Side-chain swaps in a minibinder for an FMN-binding domain protein

The binder covers a mixed surface on its target, an FMN-binding domain-containing protein from Epsilonproteobacteria: a largely hydrophobic N-terminal helix, a face of beta strands and nearby loops, with several lysines and arginines among them. All structures and binding outcomes here are model predictions, and experiments might show something different.

Target sequence: MLLFFVLSVHAMYAKGIDIASILLLSCPDAKKVEKKTLLLDKQQFLAVQKLAKKRIKSKVVRYYQAMNGQKRLCTAIVLSQKVRTKKAAILYIIDEHGTLKQIEILAFAEPPEYKPKKSWIKLVEGKSLQEPLRVGRDVPKITGATMSARSVVDGARIALAIYEIAIKGK

Starting binder, 79 residues with three helices: SEEEEFEDDVFELWLEEQLFDPDDVSDEELEFYREALKEALEEIDERLSSMSEEEREEIREFLREFLRMVEEAQEERRQ

Predicted complex (target, then binder):
């Protein structure tokens, strides 16, 4: 376990991540990306948790807003999620209609065999809070990695809720 | 566990480094990062004793580099 953790740690700490470029590729009408920090007030914090049906740990939200002129397009929210005993950093790209456009796992500290494959990620992309968006209902389990699946989906619900409550229409 | 909690703290510092913008971070955040990074460097040998020295040195190099970035940003603000 510790040797396996070393490989994961080394890969993670050695690499810089260009989130703005990922967002621009996912959102081809965008001409620029604005990096933003949002502090949820008490009402927003509670509303996000209620809508997501998940607790969140932080009122600080760091996100990237894709723009074309004054028009706001896709929104990318970065979340840290606990998997089993280690964390993952996950980027959720949400279109202007509140639908998951793309999900990128930026860092995954658990052993790599528990990391969801892109084919499974594609089954979550395209969903919104208008659907159940729950592992074992409209999102399949991952044999041997169901905690990883739940972590990705829980983060998706939180990101979509943040978008709806605090970002959309602002 | 305390080792898992420390690993989580290091992970959060790494994520904050990936999102770090010296022109957009507050003075209060800079001081928070500086204190957290120094504390992590002081505690790493005890808190990650189950890791090899090679593993700990990788984490130290990261922590030192982020600390350097934070201190550089603080220095530029004094001018």
């Amino acid at each position: 376990m510790l040797l396996f953790f070393v490989l994961s740690v080394h890969a993670m700490y050695a690499k810089g991540i260009d989130i703005a470029s990922i967002l621009l590729l996912s959102c081809p009408d965008a001409k620029k990306v604005e990096k933003k920090t949002l502090l949820l007030d008490k009402q927003q914090f509670l509303a996000v948790q209620k809508l997501a049906k998940k607790r969140i740990k932080s009122k600080v939200v760091r996100y990237y807003q894709a723009m074309n002129g004054q028009k706001r397009l896709c929104t990318a929210i970065v979340l840290s999620q606990k998997v089993r005993t280690k964390k993952a950093a996950i980027l959720y790209i949400i279109d202007e209609h509140g639908t998951l456009k793309q999900i990128e796992i930026l860092a995954f500290a658990e052993p790599p065999e528990y990391k969801p494959k892109k084919s499974w990620i594609k089954l979550v992309e395209g969903k919104s809070l208008q659907e159940p968006l729950r592992v074992g209902r409209d999102v399949p389990k991952i044999t041997g990695a169901t905690m990883s699946a739940r972590s990705v989906v829980d983060g998706a619900r939180i990101a979509l809720a943040i978008y709806e409550i605090a970002i959309k229409g602002k | 566990s305390e080792e898992e909690e420390f690993e989580d703290d290091v992970f959060e510092l790494w994520l904050e480094e990936q999102l770090f913008d010296p022109d957009d971070v507050s003075d209060e955040e800079l001081e928070f990062y500086r204190e957290a990074l120094k504390e992590a460097l002081e505690e790493i040998d005890e808190r990650l004793s189950s890791m090899s020295e090679e593993e700990r040195e990788e984490i130290r190099e990261f922590l030192r580099e982020f600390l350097r970035m934070v201190e550089e940003a603080q220095e530029e603000r004094r001018q």

Each design is made from the incumbent, the best design so far, and compared with it.

Problem: What does F20E do in the loop after the binder's first helix?

Solution: Computed binding is about the same, so the start remains the incumbent. Phe20 only grazes target Lys35, whereas Glu20 forms salt bridges with Lys35 and Arg62. The pose shifts, however, and binder Val10 and Trp14 lose their packing against target Tyr13, which may cancel the gain.

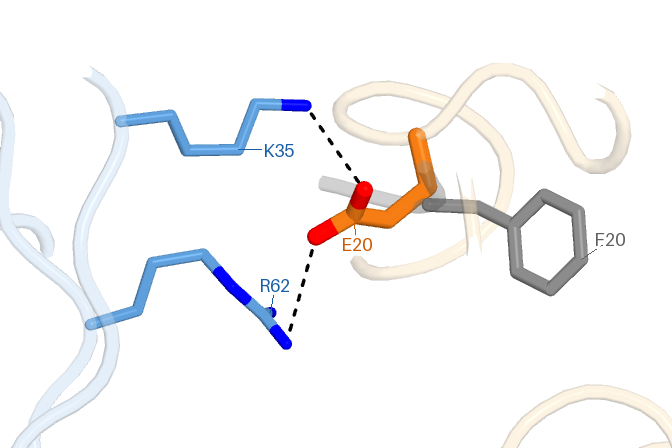
F20E is shown with the old side chain in gray, the new one in orange, and target Lys35 and Arg62 in blue. Dashes in these pictures mark polar contacts in a single prediction; the text follows the consensus of the predictions, so the two can differ.

Problem: How does F11I/E55M, in the first and third helices, fare?

Solution: It ranks far worse, with no reliable bound pose. In the incumbent, Phe11 nestles among target Met12, Lys87, Ala88, Ala89 and Ala107, while Glu55 rests on target Val6. Isoleucine may fill the ring's space poorly, though either swap could contribute.

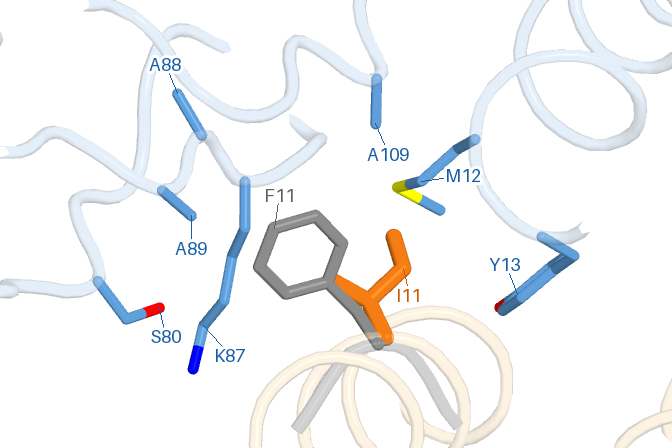
F11I is overlaid on the earlier pose near target Met12, Lys87, Ala88 and Ala89.

Problem: What about F11I/L15R, both in the first helix?

Solution: Predicted affinity decreases sharply, and the binder cannot be placed with confidence. Leu15 normally lies against target Val78 and Ala89, beside the Phe11 site. Removing the ring while bringing a charge to this nonpolar patch probably spoils the fit.

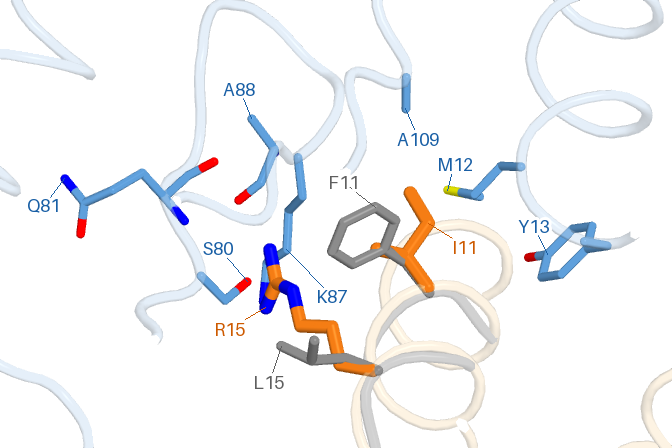
F11I/L15R is superimposed on the earlier pose beside target Met12, Ser80, Lys87 and Ala88.

Problem: What follows from E12D/D24N, in the first helix and the next loop?

Solution: This design comes out ahead in the prediction and becomes the incumbent. The shorter Asp12 keeps glutamate's hydrogen bond to target Ser80 and salt bridge to Lys87. Asp24 hardly reaches target Thr37, but Asn24, whose amide can donate hydrogen bonds, bonds to the backbone of target Lys35. That link may help, although neither swap is tested alone.

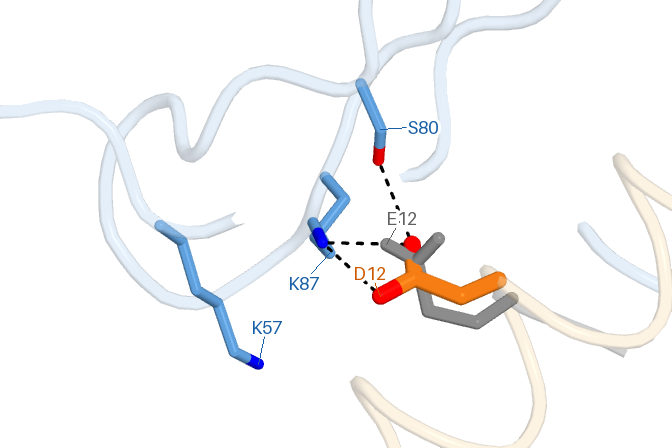
E12D appears with target Lys57, Ser80 and Lys87.

Problem: How does the first helix respond to F11E alone?

Solution: Computed binding goes down steeply, leaving no dependable pose. The alanine-rich target patch under Phe11 offers mostly nonpolar surface, where a carboxylate would likely be costly to bury.

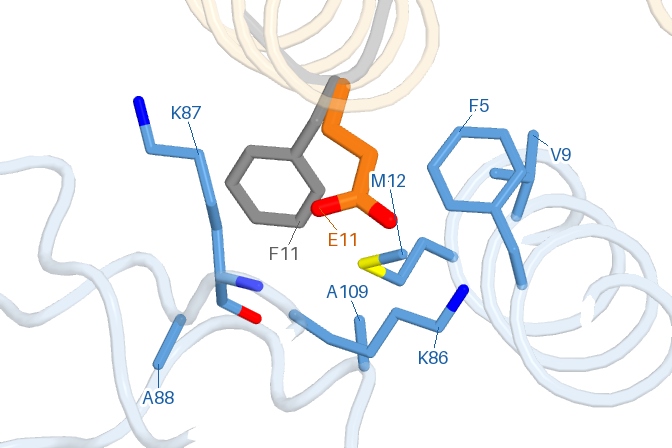
F11E is laid over the earlier pose near target Met12, Lys87, Ala88 and Ala109.

Problem: Does S50G/M51L, in the loop before the third helix, matter?

Solution: The ranking hardly moves, and the swaps are not kept. Gly50 gives up serine's faint touch on target Leu2. Leu51 leans on that leucine, whereas Met51 lies against target Phe5 and Val6, so one hydrophobic contact seems to replace another.

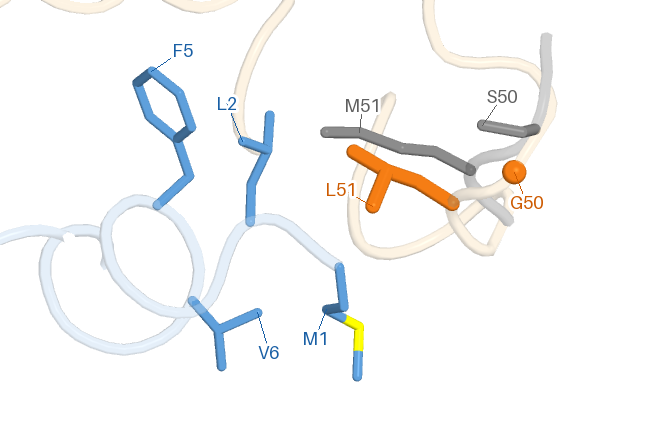
S50G/M51L is drawn with target Leu2, Phe5 and Val6.

Problem: Where does L15T/M51Q, in the first helix and that same loop, rank?

Solution: It falls far behind in the prediction, and its pose is uncertain. Both swaps make hydrophobic contacts more polar: Leu15 covers target Val78 and Ala89, and Met51 covers target Phe5 and Val6. Lost nonpolar packing is a plausible cause, with each swap's share unknown.

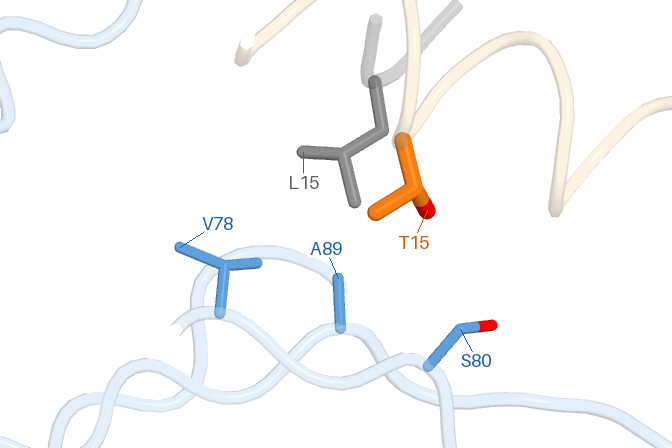
L15T is seen beside target Val78, Ser80 and Ala89.

Problem: What happens when E29Q removes a charge from the second helix?

Solution: Predicted affinity decreases. Glu29 forms a salt bridge with target Arg62, while Gln29 merely brushes Thr37, Val60 and Arg62. The two side chains are similar in size, which points to the charge as the useful feature.

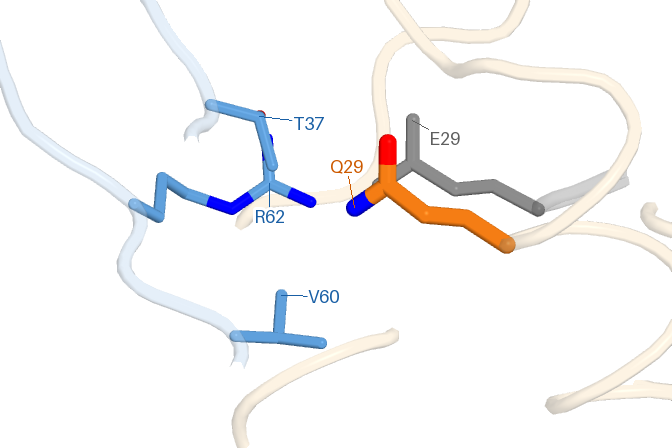
E29Q is shown with target Thr37, Val60 and Arg62.

Problem: How does E3P/D12E, within the first helix, compare?

Solution: The calculation disfavors it. Binder position 3 has no lasting target contact either way, and Glu12 keeps the bonds to target Ser80 and Lys87. Elsewhere, binder Leu19 loses its backbone hydrogen bond to target Lys35. Proline or the longer acid may nudge the helix, but their own contacts do not explain the result.

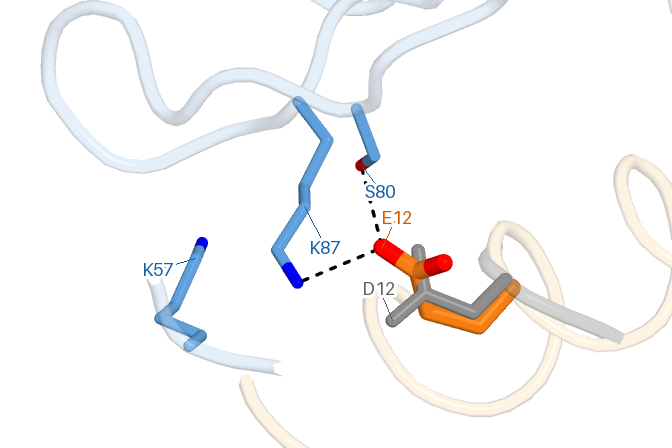
D12E appears beside target Lys57, Ser80 and Lys87.

Problem: What is the effect of F11D/Q18T, also in the first helix?

Solution: It ranks far worse and yields no trustworthy complex. Aspartate puts a small charged group in place of the Phe11 ring, and threonine shortens a side chain that rests on target Ile17. Given F11E, the swap at position 11 could be enough to explain this.

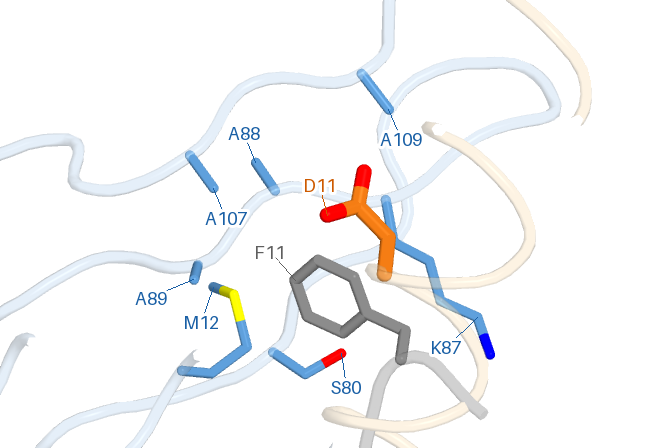
F11D is drawn among target Met12, Lys87, Ala89 and Ala107.

Problem: What comes of F11I/Y33E, across the first two helices?

Solution: Computed binding goes down a long way, with no convincing pose. Besides the Phe11 ring, the design gives up Tyr33, which hydrogen bonds to target Arg62. F11I is the common thread in three large drops, which implicates it without isolating it.

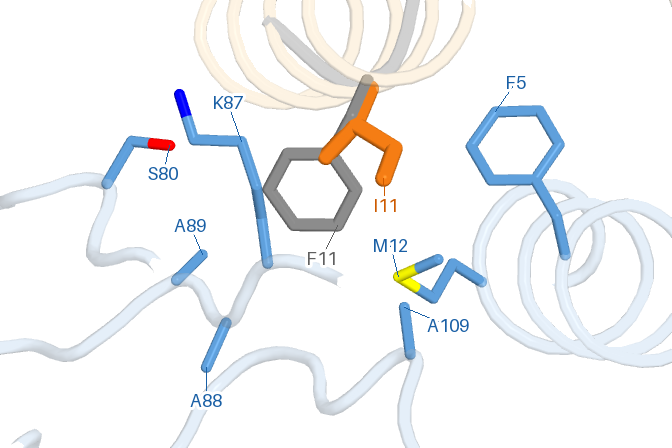
F11I is placed on the earlier pose near target Met12, Lys87, Ala88 and Ala89.

Problem: What does E17Y change in the first helix?

Solution: Predicted affinity increases, making this the incumbent. Glu17 skims target Tyr13, and Tyr17 has no consistent partner, so direct contacts do not explain the gain. The pose shifts and binder Asp12 now packs against target Lys87, suggesting an indirect effect.

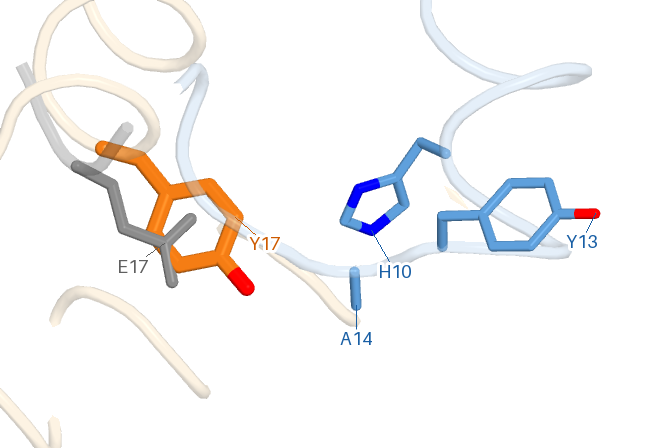
E17Y is shown near target His10, Tyr13 and Ala14.

Problem: How does N24E/E58A, in the first loop and third helix, turn out?

Solution: It is roughly level in the prediction, and the incumbent stays. Glu24 loses asparagine's packing on target Lys35 and Lys36 and a backbone hydrogen bond to Arg62. As the pose shifts, Ala58 trades glutamate's contact with target Leu7 for Val9, His10 and Tyr13. A loss and a gain may balance.

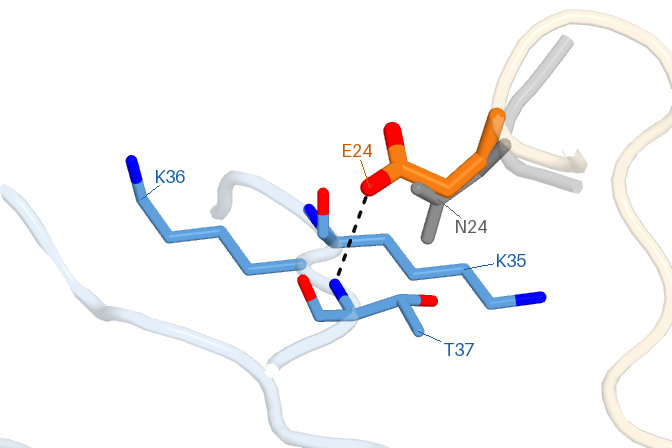
N24E appears with target Lys35, Lys36 and Thr37.

Problem: What if F11K puts a positive charge in the first helix?

Solution: The calculation strongly disfavors it and finds no reliable placement. Phe11 sits against target Lys87 and four alanines. Lysine fares as poorly as glutamate, so the site appears to need nonpolar bulk over either charge.

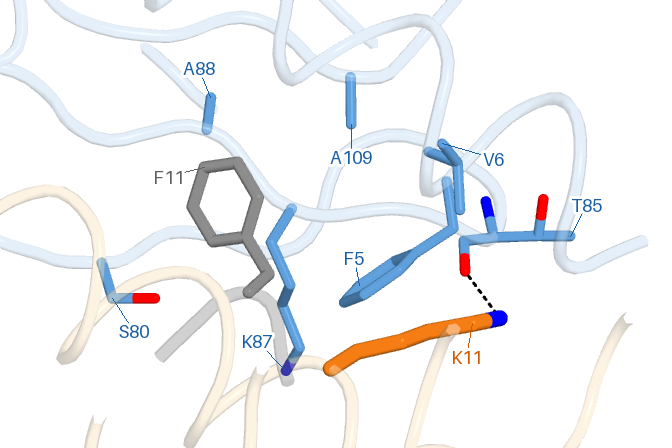
F11K is overlaid on the earlier pose beside target Lys87, Ala88 and Ala109.

Problem: Where does Y33F/E58A, in the second and third helices, stand?

Solution: It ranks better and becomes the incumbent. Phe33 lacks the hydroxyl that bonds to target Arg62, while Ala58 again leaves target Leu7 for Val9, His10 and Tyr13. In the shifted pose, binder Trp14 gains packing on target Ile17 and a hydrogen bond to the Tyr13 backbone. Alanine may let the helices sit closer, but the credit belongs to the pair.

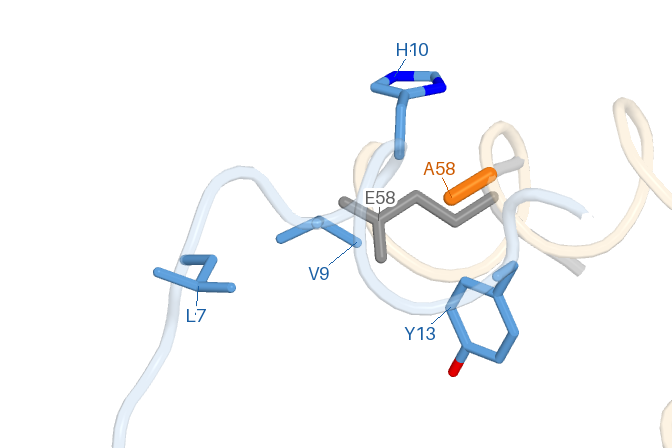
E58A is drawn with target Leu7, Val9, His10 and Tyr13.

Problem: What does Y17K/A58E do in the first and third helices?

Solution: It comes out behind in the prediction. Tyr17 now lies against target Lys15, a contact that Lys17 lacks, and binder Gln18 also loses its hold there. Glu58 hydrogen bonds to target His10 but gives up Val9 and Tyr13. Repulsion between lysines or lost packing could be responsible.

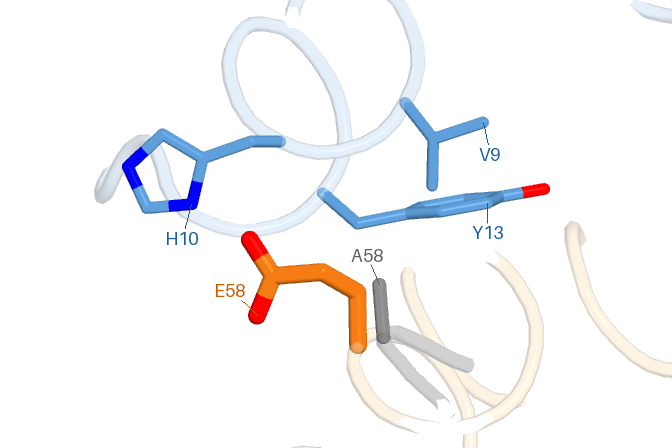
A58E is seen with target Val9, His10 and Tyr13.

Problem: How does the charge reversal E55R fare in the third helix?

Solution: Computed binding is essentially unchanged, and the swap is dropped. Arg55, like Glu55, packs against and hydrogen bonds to target Tyr13, though it loses Val9. The sign of the charge seems unimportant here.

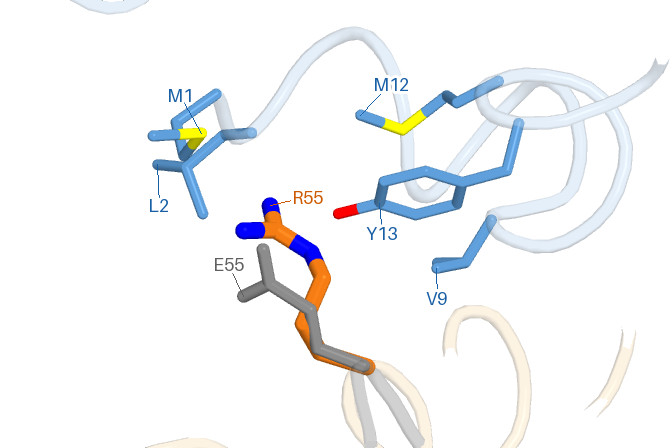
E55R appears near target Val9, Met12 and Tyr13.

The best design overall carries E12D/E17Y/D24N/Y33F/E58A and ranks far better than the start, with a confidently predicted interface.

Final sequence: SEEEEFEDDVFDLWLEYQLFDPDNVSDEELEFFREALKEALEEIDERLSSMSEEEREAIREFLREFLRMVEEAQEERRQ

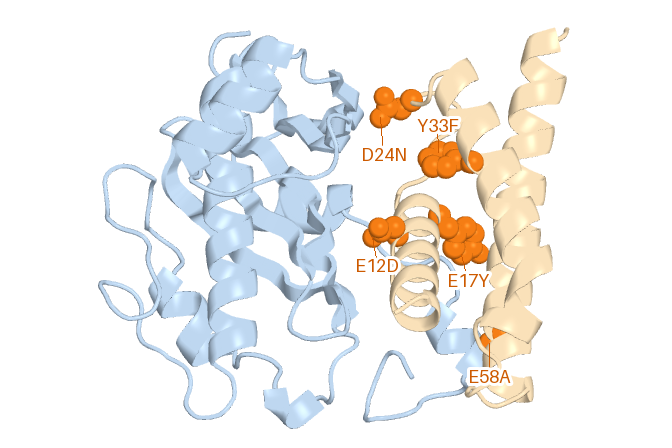
The final complex shows the target in pale blue and the binder in pale orange, with side chains that differ from the start as orange spheres.

The predictions favor a binder whose first helix carries a hydrophobic core of contacts: Phe11 on the target's alanine patch, Leu15 on target Val78 and Ala89, and Trp14, never varied, on target Tyr13 and Ile17. Around this core they favor acids facing basic residues, with binder Asp12 at target Lys87 and binder Glu29 at target Arg62. Tyrosine is preferred at binder position 17. Asp12, a hydrogen-bonding Asn24, Phe33 and a small Ala58 against the target helix are supported only as members of pairs. The calculations argue against a charge at binder position 11 or neutralizing Glu29 and, less directly, against isoleucine at 11 or a polar side chain at 15.